The nanobody in this run covered a largely helical surface of a DUF7674 domain-containing protein from Spirosoma, where exposed nonpolar side chains lie among charged and polar ones. All structures and effects on binding described here were computed, not measured.

Target sequence: MRTTIDQTNLRQLLAEQIPEAAATFKALPGGTSVFVTLHKLCEVTSVLAHQNRFRAVKHCLLAAEDLLLHAEPRISNAVCSVYVFQLSRLLDKRDARAEVIHYLLPKALRAEYRRQITSCLP

Starting nanobody: QVQLQESGGGLVQPGGSLRLSCAASGFISDDNFPRWYRQAPGEEREFVAFIIESLGAINYADSVKGRFTISRDNGKNTLYLQMNSLKPEDTAVYFCVAAQSGGGESWGQGTQVTVSS

Modelled complex:
């Protein structure tokens, strides 16, 4: 049925799920780490948002959601510690693009974002 | 560059309605990120609403949710803001905003909405 998402297929799955950035993910060397790959996903998300390419941003968010829910623990943990953590810089801005990203956040990513901002000491 | 011109502002009593229009000199799509802002005297500009029609993504500032409706005319380069149940707090200059394909944003000159008791 569905292949388990692990380091060996992560790059290709992101290229398939995010057509707008497929070349970017295909260009990553085959040994690229999970952490570097998810940093790249956040960079791609940010660039697309600044370009107002919100359909493509939604594809990025849905890809990250899929990884959070269905990937092996190393990858799903990296979605939390790398992708959502870095994405919060965009989400915390008081501008229209932040509002769109908040609107587009899928359920599990939204829950993780909320968990991270409530875990900070007062 | 796309030029924007707002219209439809005016003086209205609390509880009244106004419909703002924003005419664009060229084609406006979701990639232009069309939206409304407002600015009350002595305050910073405040987000009001955005529309990304192809995604079904329409959202509003909490202060206007349920009272204002943003829309577009598919046959025209026009963005609309229907404002119902107007309150004195809605008094502001209203701006439409659209991004340019090469970067940067165009703002209209604004239209005054005054809600007086």
């Amino acid at each position: 049925m569905r292949t388990t998402i692990d380091q060996t297929n992560l790059r290709q799955l992101l290229a398939e799920q995010i057509p707008e950035a497929a070349a970017t993910f295909k260009a990553l060397p085959g040994g690229t780490s999970v952490f570097v790959t998810l940093h790249k996903l956040c960079e791609v998300t940010s660039v697309l948002a600044h370009q107002n390419r919100f359909r493509a941003v939604k594809h990025c968010l849905l890809a990250a959601e899929d990884l959070l829910l269905h990937a092996e623990p190393r990858i799903s943990n990296a979605v939390c510690s790398v992708y959502v953590f870095q994405l919060s810089r965009l989400l915390d801005k008081r501008d229209a693009r932040a509002e769109v990203i908040h609107y587009l956040l899928p359920k599990a990513l939204r829950a993780e974002y909320r968990r991270q901002i409530t875990s900070c000491l007062p | 560059q796309v030029q924007l011109q707002e219209s439809g502002g005016g003086l209205v009593q609390p509880g009244g309605s106004l419909r703002l229009s924003c005419a664009a000199s060229g084609f406006i799509s979701d990639d232009n990120f069309p939206r409304w802002y407002r600015q009350a005297p002595g305050e910073e500009r405040e987000f009001v609403a955005f529309i990304i029609e192809s995604l079904g993504a329409i959202n509003y500032a909490d202060s206007v949710k349920g009272r204002f409706t943003i829309s577009r005319d598919n046959g025209k380069n026009t963005l609309y803001l229907q404002m119902n149940s107007l309150k004195p707090e809605d008094t502001a200059v209203y701006f439409c905003v659209a991004a340019q394909s090469g970067g940067g944003e165009s703002w209209g000159q604004g239209t005054q909405v005054t809600v007086s008791s």

Residues are numbered sequentially along each chain, not by an antibody scheme. Every change was made in the binder, on the working design (the best so far).

## Variant 1

Phe33Leu, Arg35Lys, Gly56Ser and Glu105Lys touched all three binding loops. Binder Phe33 had nestled among target Asn52, Phe54, Ala96, Arg97 and Val100, and the Gly56 backbone had hydrogen-bonded to target Tyr103. Binder Arg35 lay near target Arg97, with which Glu105 formed a salt bridge.

Predicted affinity was far lower, and no reliable pose emerged. Reversing the charge opposite Arg97 may have contributed.

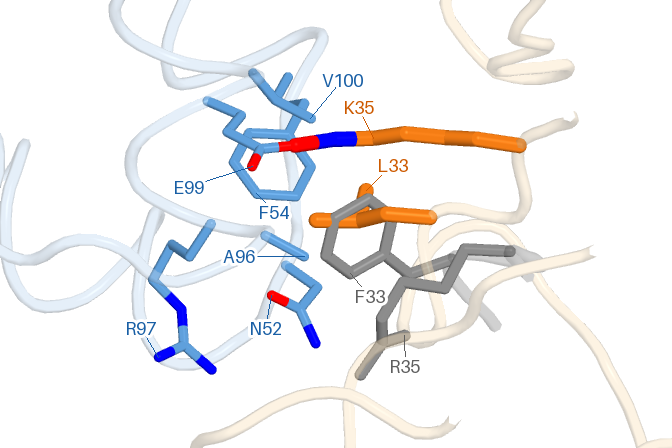
Phe33Leu and Arg35Lys near target Phe54, Ala96 and Arg97, with old side chains gray, new ones orange and target residues blue. The close-ups each come from a single predicted structure, whose polar contacts are dashed; the text counts only contacts that most of the models share.

## Variant 2

Phe50Leu in CDR2 came with Ala99Ser, Ser101Pro and Gly103Ser in CDR3. Binder Phe50 had rested against target Glu99, Val100 and Tyr103, and Ala99 had grazed target Asn52; the other two lacked steady contacts.

The set was predicted to improve binding and became the working design. Leu50 met target Ala96 and Val100, and Ser99 hydrogen-bonded to Asn52. Target Arg97 lost both its salt bridge and its like-charged neighbour. The new hydrogen bond, or a loop stiffened by proline, may explain the gain.

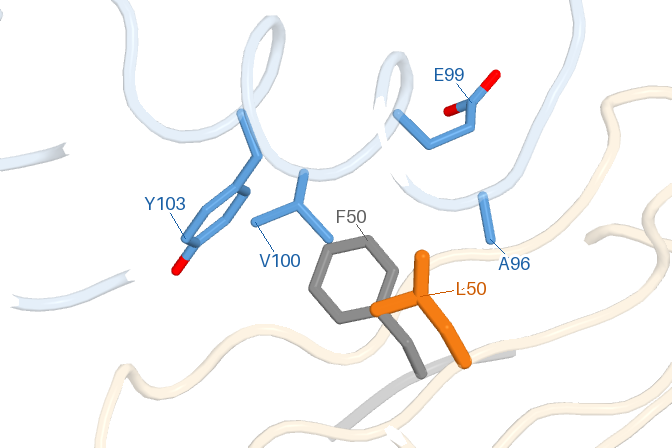
Phe50Leu beside target Ala96, Glu99, Val100 and Tyr103.

## Variant 3

Phe33Trp enlarged the ring facing target Phe54 and Val100. Leu50Phe restored a ring where leucine had met target Ala96 and Val100, and Ser103Gly removed a side chain with no steady partner.

This was expected to be a much weaker binder and could not be placed confidently. Tryptophan may have been too bulky for the site.

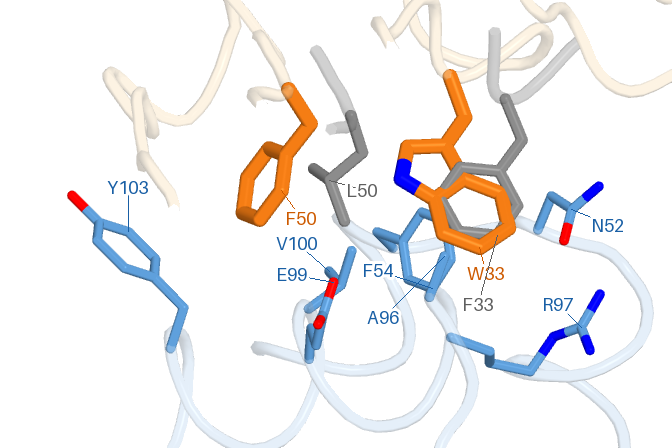
Phe33Trp and Leu50Phe facing target Phe54, Val100 and Tyr103.

## Variant 4

Asn32Thr, at a CDR1 position without steady contacts, joined Phe33Leu and Leu50Phe, where both old residues had touched target Ala96 and Val100.

Predicted affinity was essentially unchanged, so the working design stayed. Phe50 reached target Glu99, Val100 and Tyr103, Leu33 kept only target Asn52 and Phe54, and Thr32 brushed Asn52. Backbone hydrogen bonds appeared elsewhere while the framework let go of Ala96, so gains and losses may have cancelled.

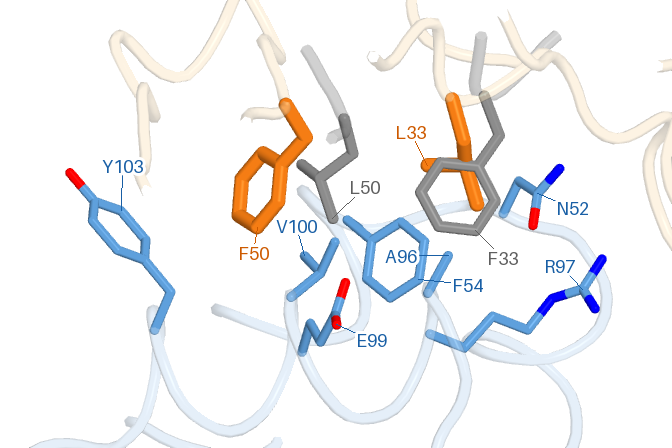
Phe33Leu and Leu50Phe with target Asn52, Phe54, Val100 and Tyr103.

## Variant 5

Arg35Met replaced a CDR1 residue lying against target Ala96. Gly102Asn and Glu105Asp altered CDR3 residues that had no steady partners.

The predicted effect was positive, and all three were carried forward. In a shifted pose, Met35 touched target Ala96 and Glu99, Asn102 paired backbone to backbone with target His50, and Asp105 hydrogen-bonded to the Ala96 backbone. The binder's backbone also gained bonds to target Asn52, Arg55 and Arg97, though framework contacts with Ala96 were lost. Removing a positive charge near Arg97 plausibly helped.

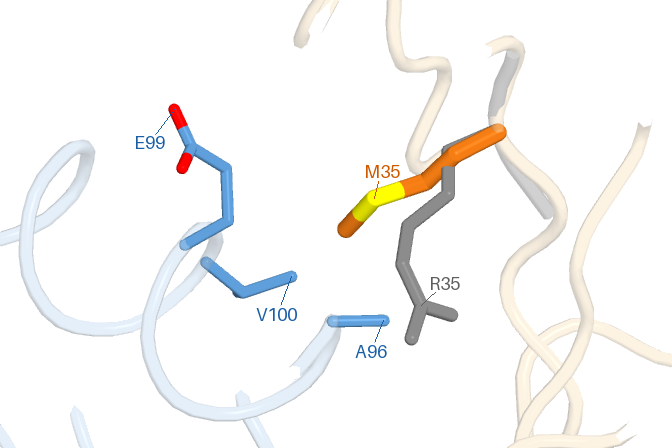
Arg35Met near target Ala96, Glu99 and Val100, with the old binder laid onto the new pose.

## Variant 6

Val97Trp, Pro101His and Asn102Thr all fell in CDR3. The valine had skimmed target Ala96, the proline had leaned on target Gln51, and the asparagine had made the backbone bond to target His50.

Together they were predicted to impair binding severely, leaving no dependable pose. Crowding by tryptophan or an altered loop shape could have been responsible.

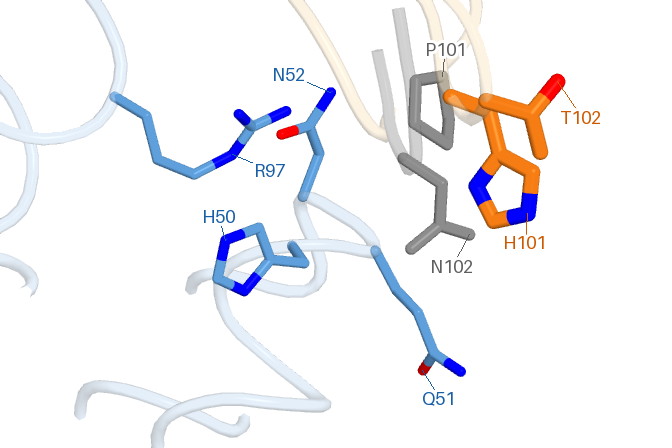
Pro101His and Asn102Thr near target His50, Gln51 and Asn52, with the variant laid onto the earlier pose.

## Variant 7

Phe33Ala removed the ring beside target Phe54 and Val100. It came with Ile58Leu and Asn59Ser, where the old residues had respectively grazed and pressed on target Tyr103, and Asp105Leu, which replaced a hydrogen-bond partner of target Ala96.

Predicted affinity was much lower, and the binding position was uncertain. Alanine probably left a gap over the nonpolar patch, though losing the aspartate could also have mattered.

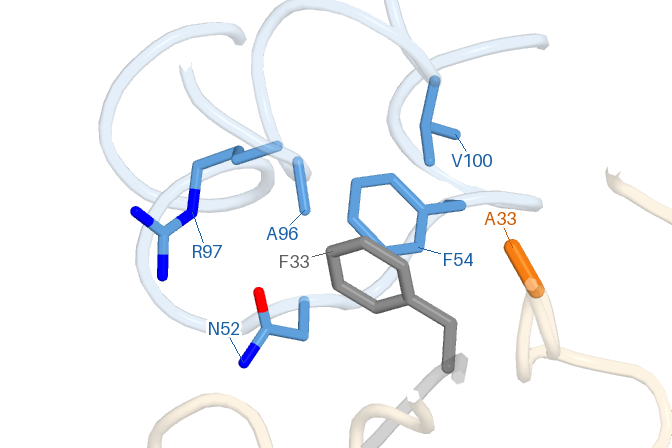
Phe33Ala among target Asn52, Phe54, Ala96, Arg97 and Val100.

## Variant 8

Phe33Gly removed the same ring, alongside Leu55Tyr and Ser99Asn. Binder Leu55, in CDR2, had fitted against target Phe54, Arg55 and Leu104, and Ser99 had made a backbone hydrogen bond to target Asn52.

The predicted effect was strongly negative, with no trustworthy complex to inspect. Glycine offers no side chain for packing and may also have loosened CDR1.

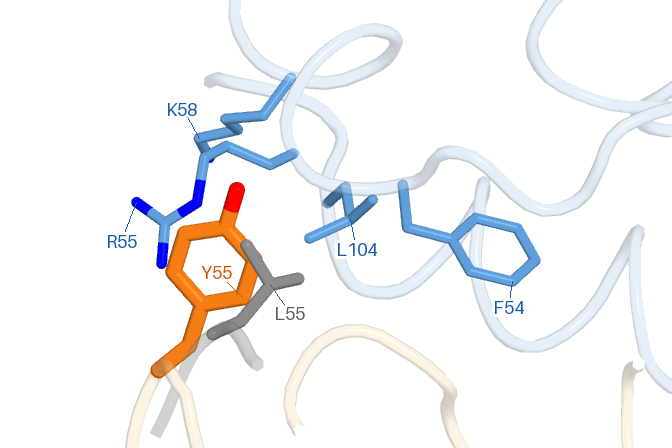
Leu55Tyr beside target Phe54, Arg55, Lys58 and Leu104.

## Variant 9

Pro101Leu alone replaced the CDR3 proline resting on target Gln51.

This variant was expected to be a far weaker binder, and its placement was unresolved. Because leucine is also nonpolar, the result suggests that proline's compact ring and restricted backbone were what counted.

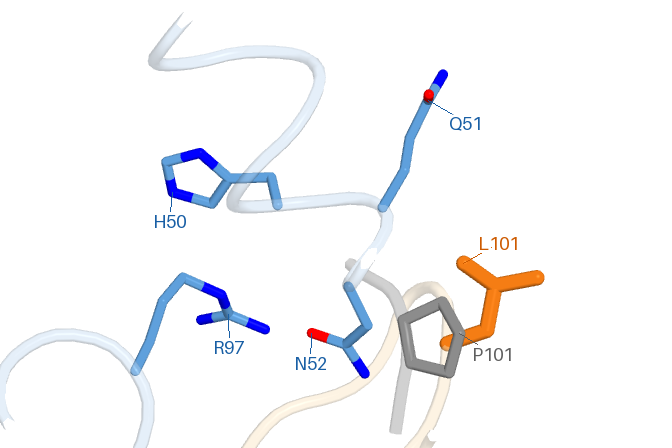
Pro101Leu near target His50, Gln51, Asn52 and Arg97.

## Variant 10

Leu50Phe was tried by itself. By now the leucine made only glancing contact with target Glu99 and Val100.

Predicted affinity was higher, and the change was kept. Phe50 lay against both residues and reached target Tyr103, although binder Leu55 lost contact with target Leu104. The broader ring apparently filled this space better, which suggests that variant 2 had gained despite its leucine.

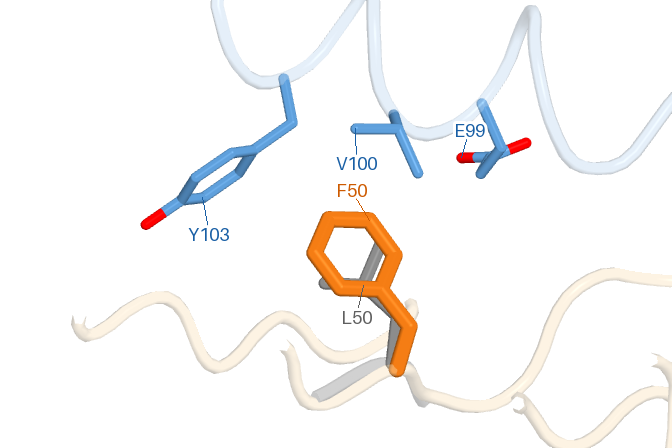
Leu50Phe against target Glu99, Val100 and Tyr103.

## Variant 11

Asn32Asp added a charge where the binder brushed target Asn52. Gln100Gly and Ser103Gly stripped the side chains from two CDR3 residues whose backbones bonded to target Arg97.

The combination was predicted to impair binding greatly. Those contacts all survived, and only the packing of binder Pro101 on target Gln51 was lost. The contacts hardly explain so large a drop; two extra glycines may have made the loop too flexible.

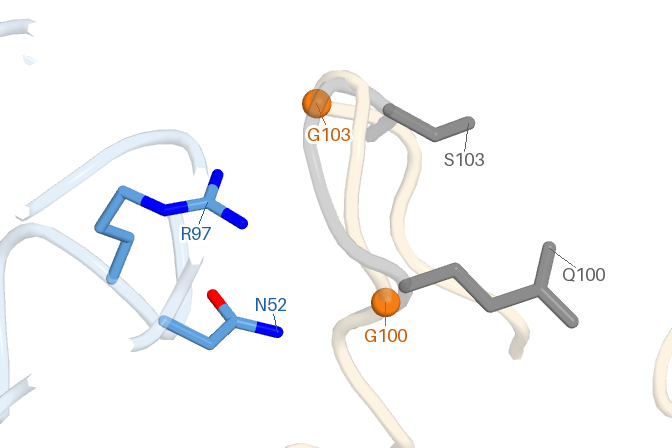
Gln100Gly and Ser103Gly near target Asn52 and Arg97.

## Variant 12

Phe33Leu shrank the side chain facing target Phe54 and its neighbours, while Pro34Leu changed an adjacent residue without steady contacts. Ser54Asp altered a CDR2 residue whose backbone bonded to target Arg55.

The result was expected to be a stronger binder and became the working design. Asp54 kept that bond and added a salt bridge to Arg55, a likely source of the gain. Leu33 touched target Phe54 and Val100, while Leu34 found no steady partner. Binder Ile52 and Leu55 gained packing on target Phe54 and Leu104 respectively, though some backbone bonds elsewhere disappeared.

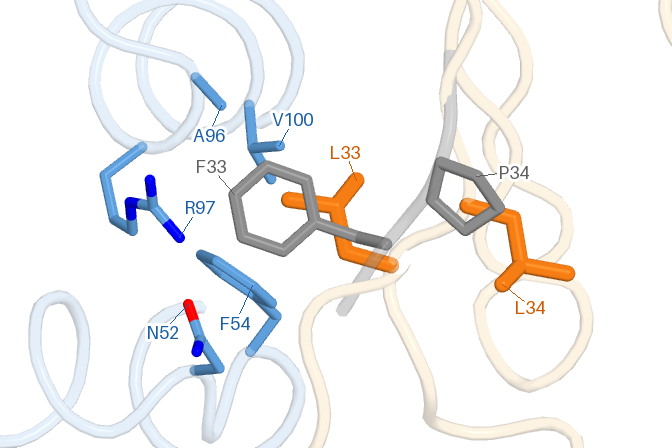
Phe33Leu and Pro34Leu near target Asn52, Phe54 and Val100.

## Variant 13

Met35Arg and Ile52Leu changed residues lying against target Ala96 and against target Phe54 and Val100, respectively. Asp54Glu lengthened the partner of target Arg55, and Gln100Pro replaced a residue whose backbone bonded to target Asn52.

Predicted affinity was lower. Glu54 preserved the salt bridge, but Leu52 lost Val100, Pro100 lost the backbone bond, and Arg35 sat close to target Arg97. Charge repulsion and poorer packing were both plausible costs.

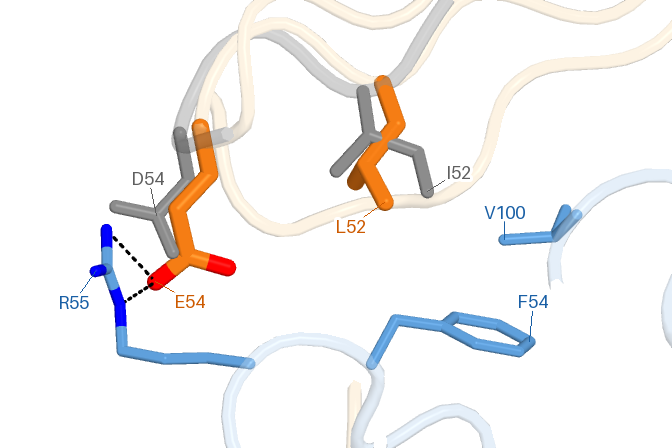
Ile52Leu and Asp54Glu with target Phe54, Arg55 and Val100.

## Variant 14

Ile52Val, Leu55Ala and Asp105Ala each shortened a side chain. The isoleucine had touched target Phe54 and Val100, the leucine had covered target Phe54, Arg55 and Leu104, and the aspartate now formed a salt bridge with target Arg97.

The predicted effect was large and negative. Val52 retained its contacts, but Ala55 reached only Phe54 and Ala105 had no steady partner, making the alanines the likelier causes.

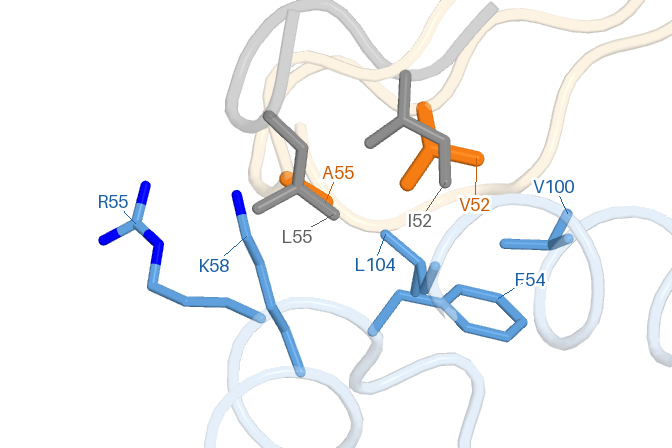
Leu55Ala and Ile52Val facing target Phe54, Arg55, Val100 and Leu104.

## Variant 15

Ile52Thr put a hydroxyl where isoleucine had met target Phe54 and Val100. Ala57Val enlarged a residue against target Tyr103, and Ser99Leu replaced one that touched target Asn52 and hydrogen-bonded to target Arg97.

These changes were predicted to impair binding. Val57 stayed on Tyr103 and Leu99 spread over target Asn52, Phe54 and Ala96, but Thr52 had no steady contact. The added packing apparently did not repay the loss of isoleucine's contacts and serine's hydrogen bond.

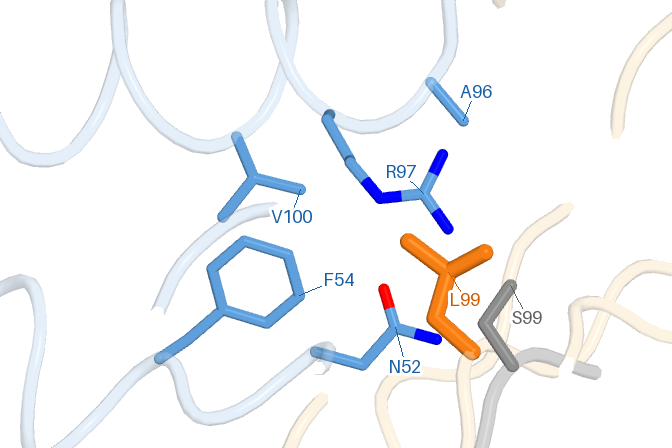
Ser99Leu among target Asn52, Phe54, Ala96 and Arg97.

## Variant 16

Leu55Trp enlarged the residue covering target Phe54, Arg55 and Leu104. Ile58Gln and Pro101Thr replaced light contacts with target Tyr103 and target Gln51 to Arg53, respectively, and Asp105Glu lengthened the partner of target Arg97.

Predicted affinity was far lower. Trp55 additionally reached target Lys58, but binder Asp54 lost its bonds to Arg55, and Glu105 left Arg97 to sit near the like-charged target Asp95. Losing both salt bridges probably outweighed the extra packing.

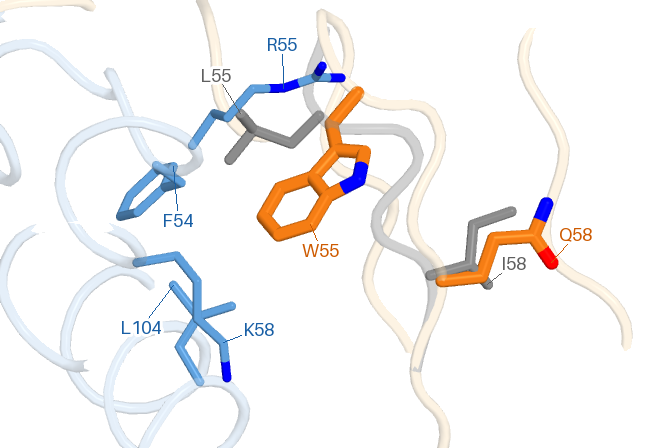
Leu55Trp and Ile58Gln with target Phe54, Arg55, Lys58 and Leu104, with the old binder laid onto the new pose.

## The final design

Variant 12 was the best overall, with a confidently modelled interface and far higher predicted affinity than the start. It carried Phe33Leu, Pro34Leu, Arg35Met, Ser54Asp, Ala99Ser, Ser101Pro, Gly102Asn, Gly103Ser and Glu105Asp.

Final sequence: QVQLQESGGGLVQPGGSLRLSCAASGFISDDNLLMWYRQAPGEEREFVAFIIEDLGAINYADSVKGRFTISRDNGKNTLYLQMNSLKPEDTAVYFCVASQPNSGDSWGQGTQVTVSS

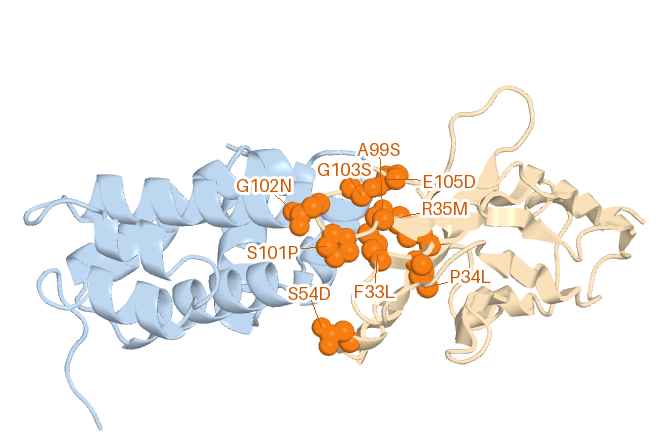
The final complex, with the target pale blue, the binder pale orange and side chains that differ from the start as orange spheres.

The predictions favored a nonpolar core of binder Leu33, Phe50, Ile52 and Leu55 over target Phe54, Val100, Tyr103 and Leu104, with phenylalanine also workable at position 33. Around it, they favored aspartates at binder positions 54 and 105 to meet target Arg55 and Arg97, and an uncharged Met35 against target Ala96. In CDR3, they favored Pro101, with polar neighbours hydrogen-bonding to target Gln51, Asn52 and Arg97.

Only Phe50 and Pro101 were supported by single changes, so the other preferences are inferences from combinations. On that evidence, the predictions favored avoiding tiny or very bulky residues at binder positions 33 and 55, a polar residue at 52, positive charge near target Arg97, and extra glycines in CDR3.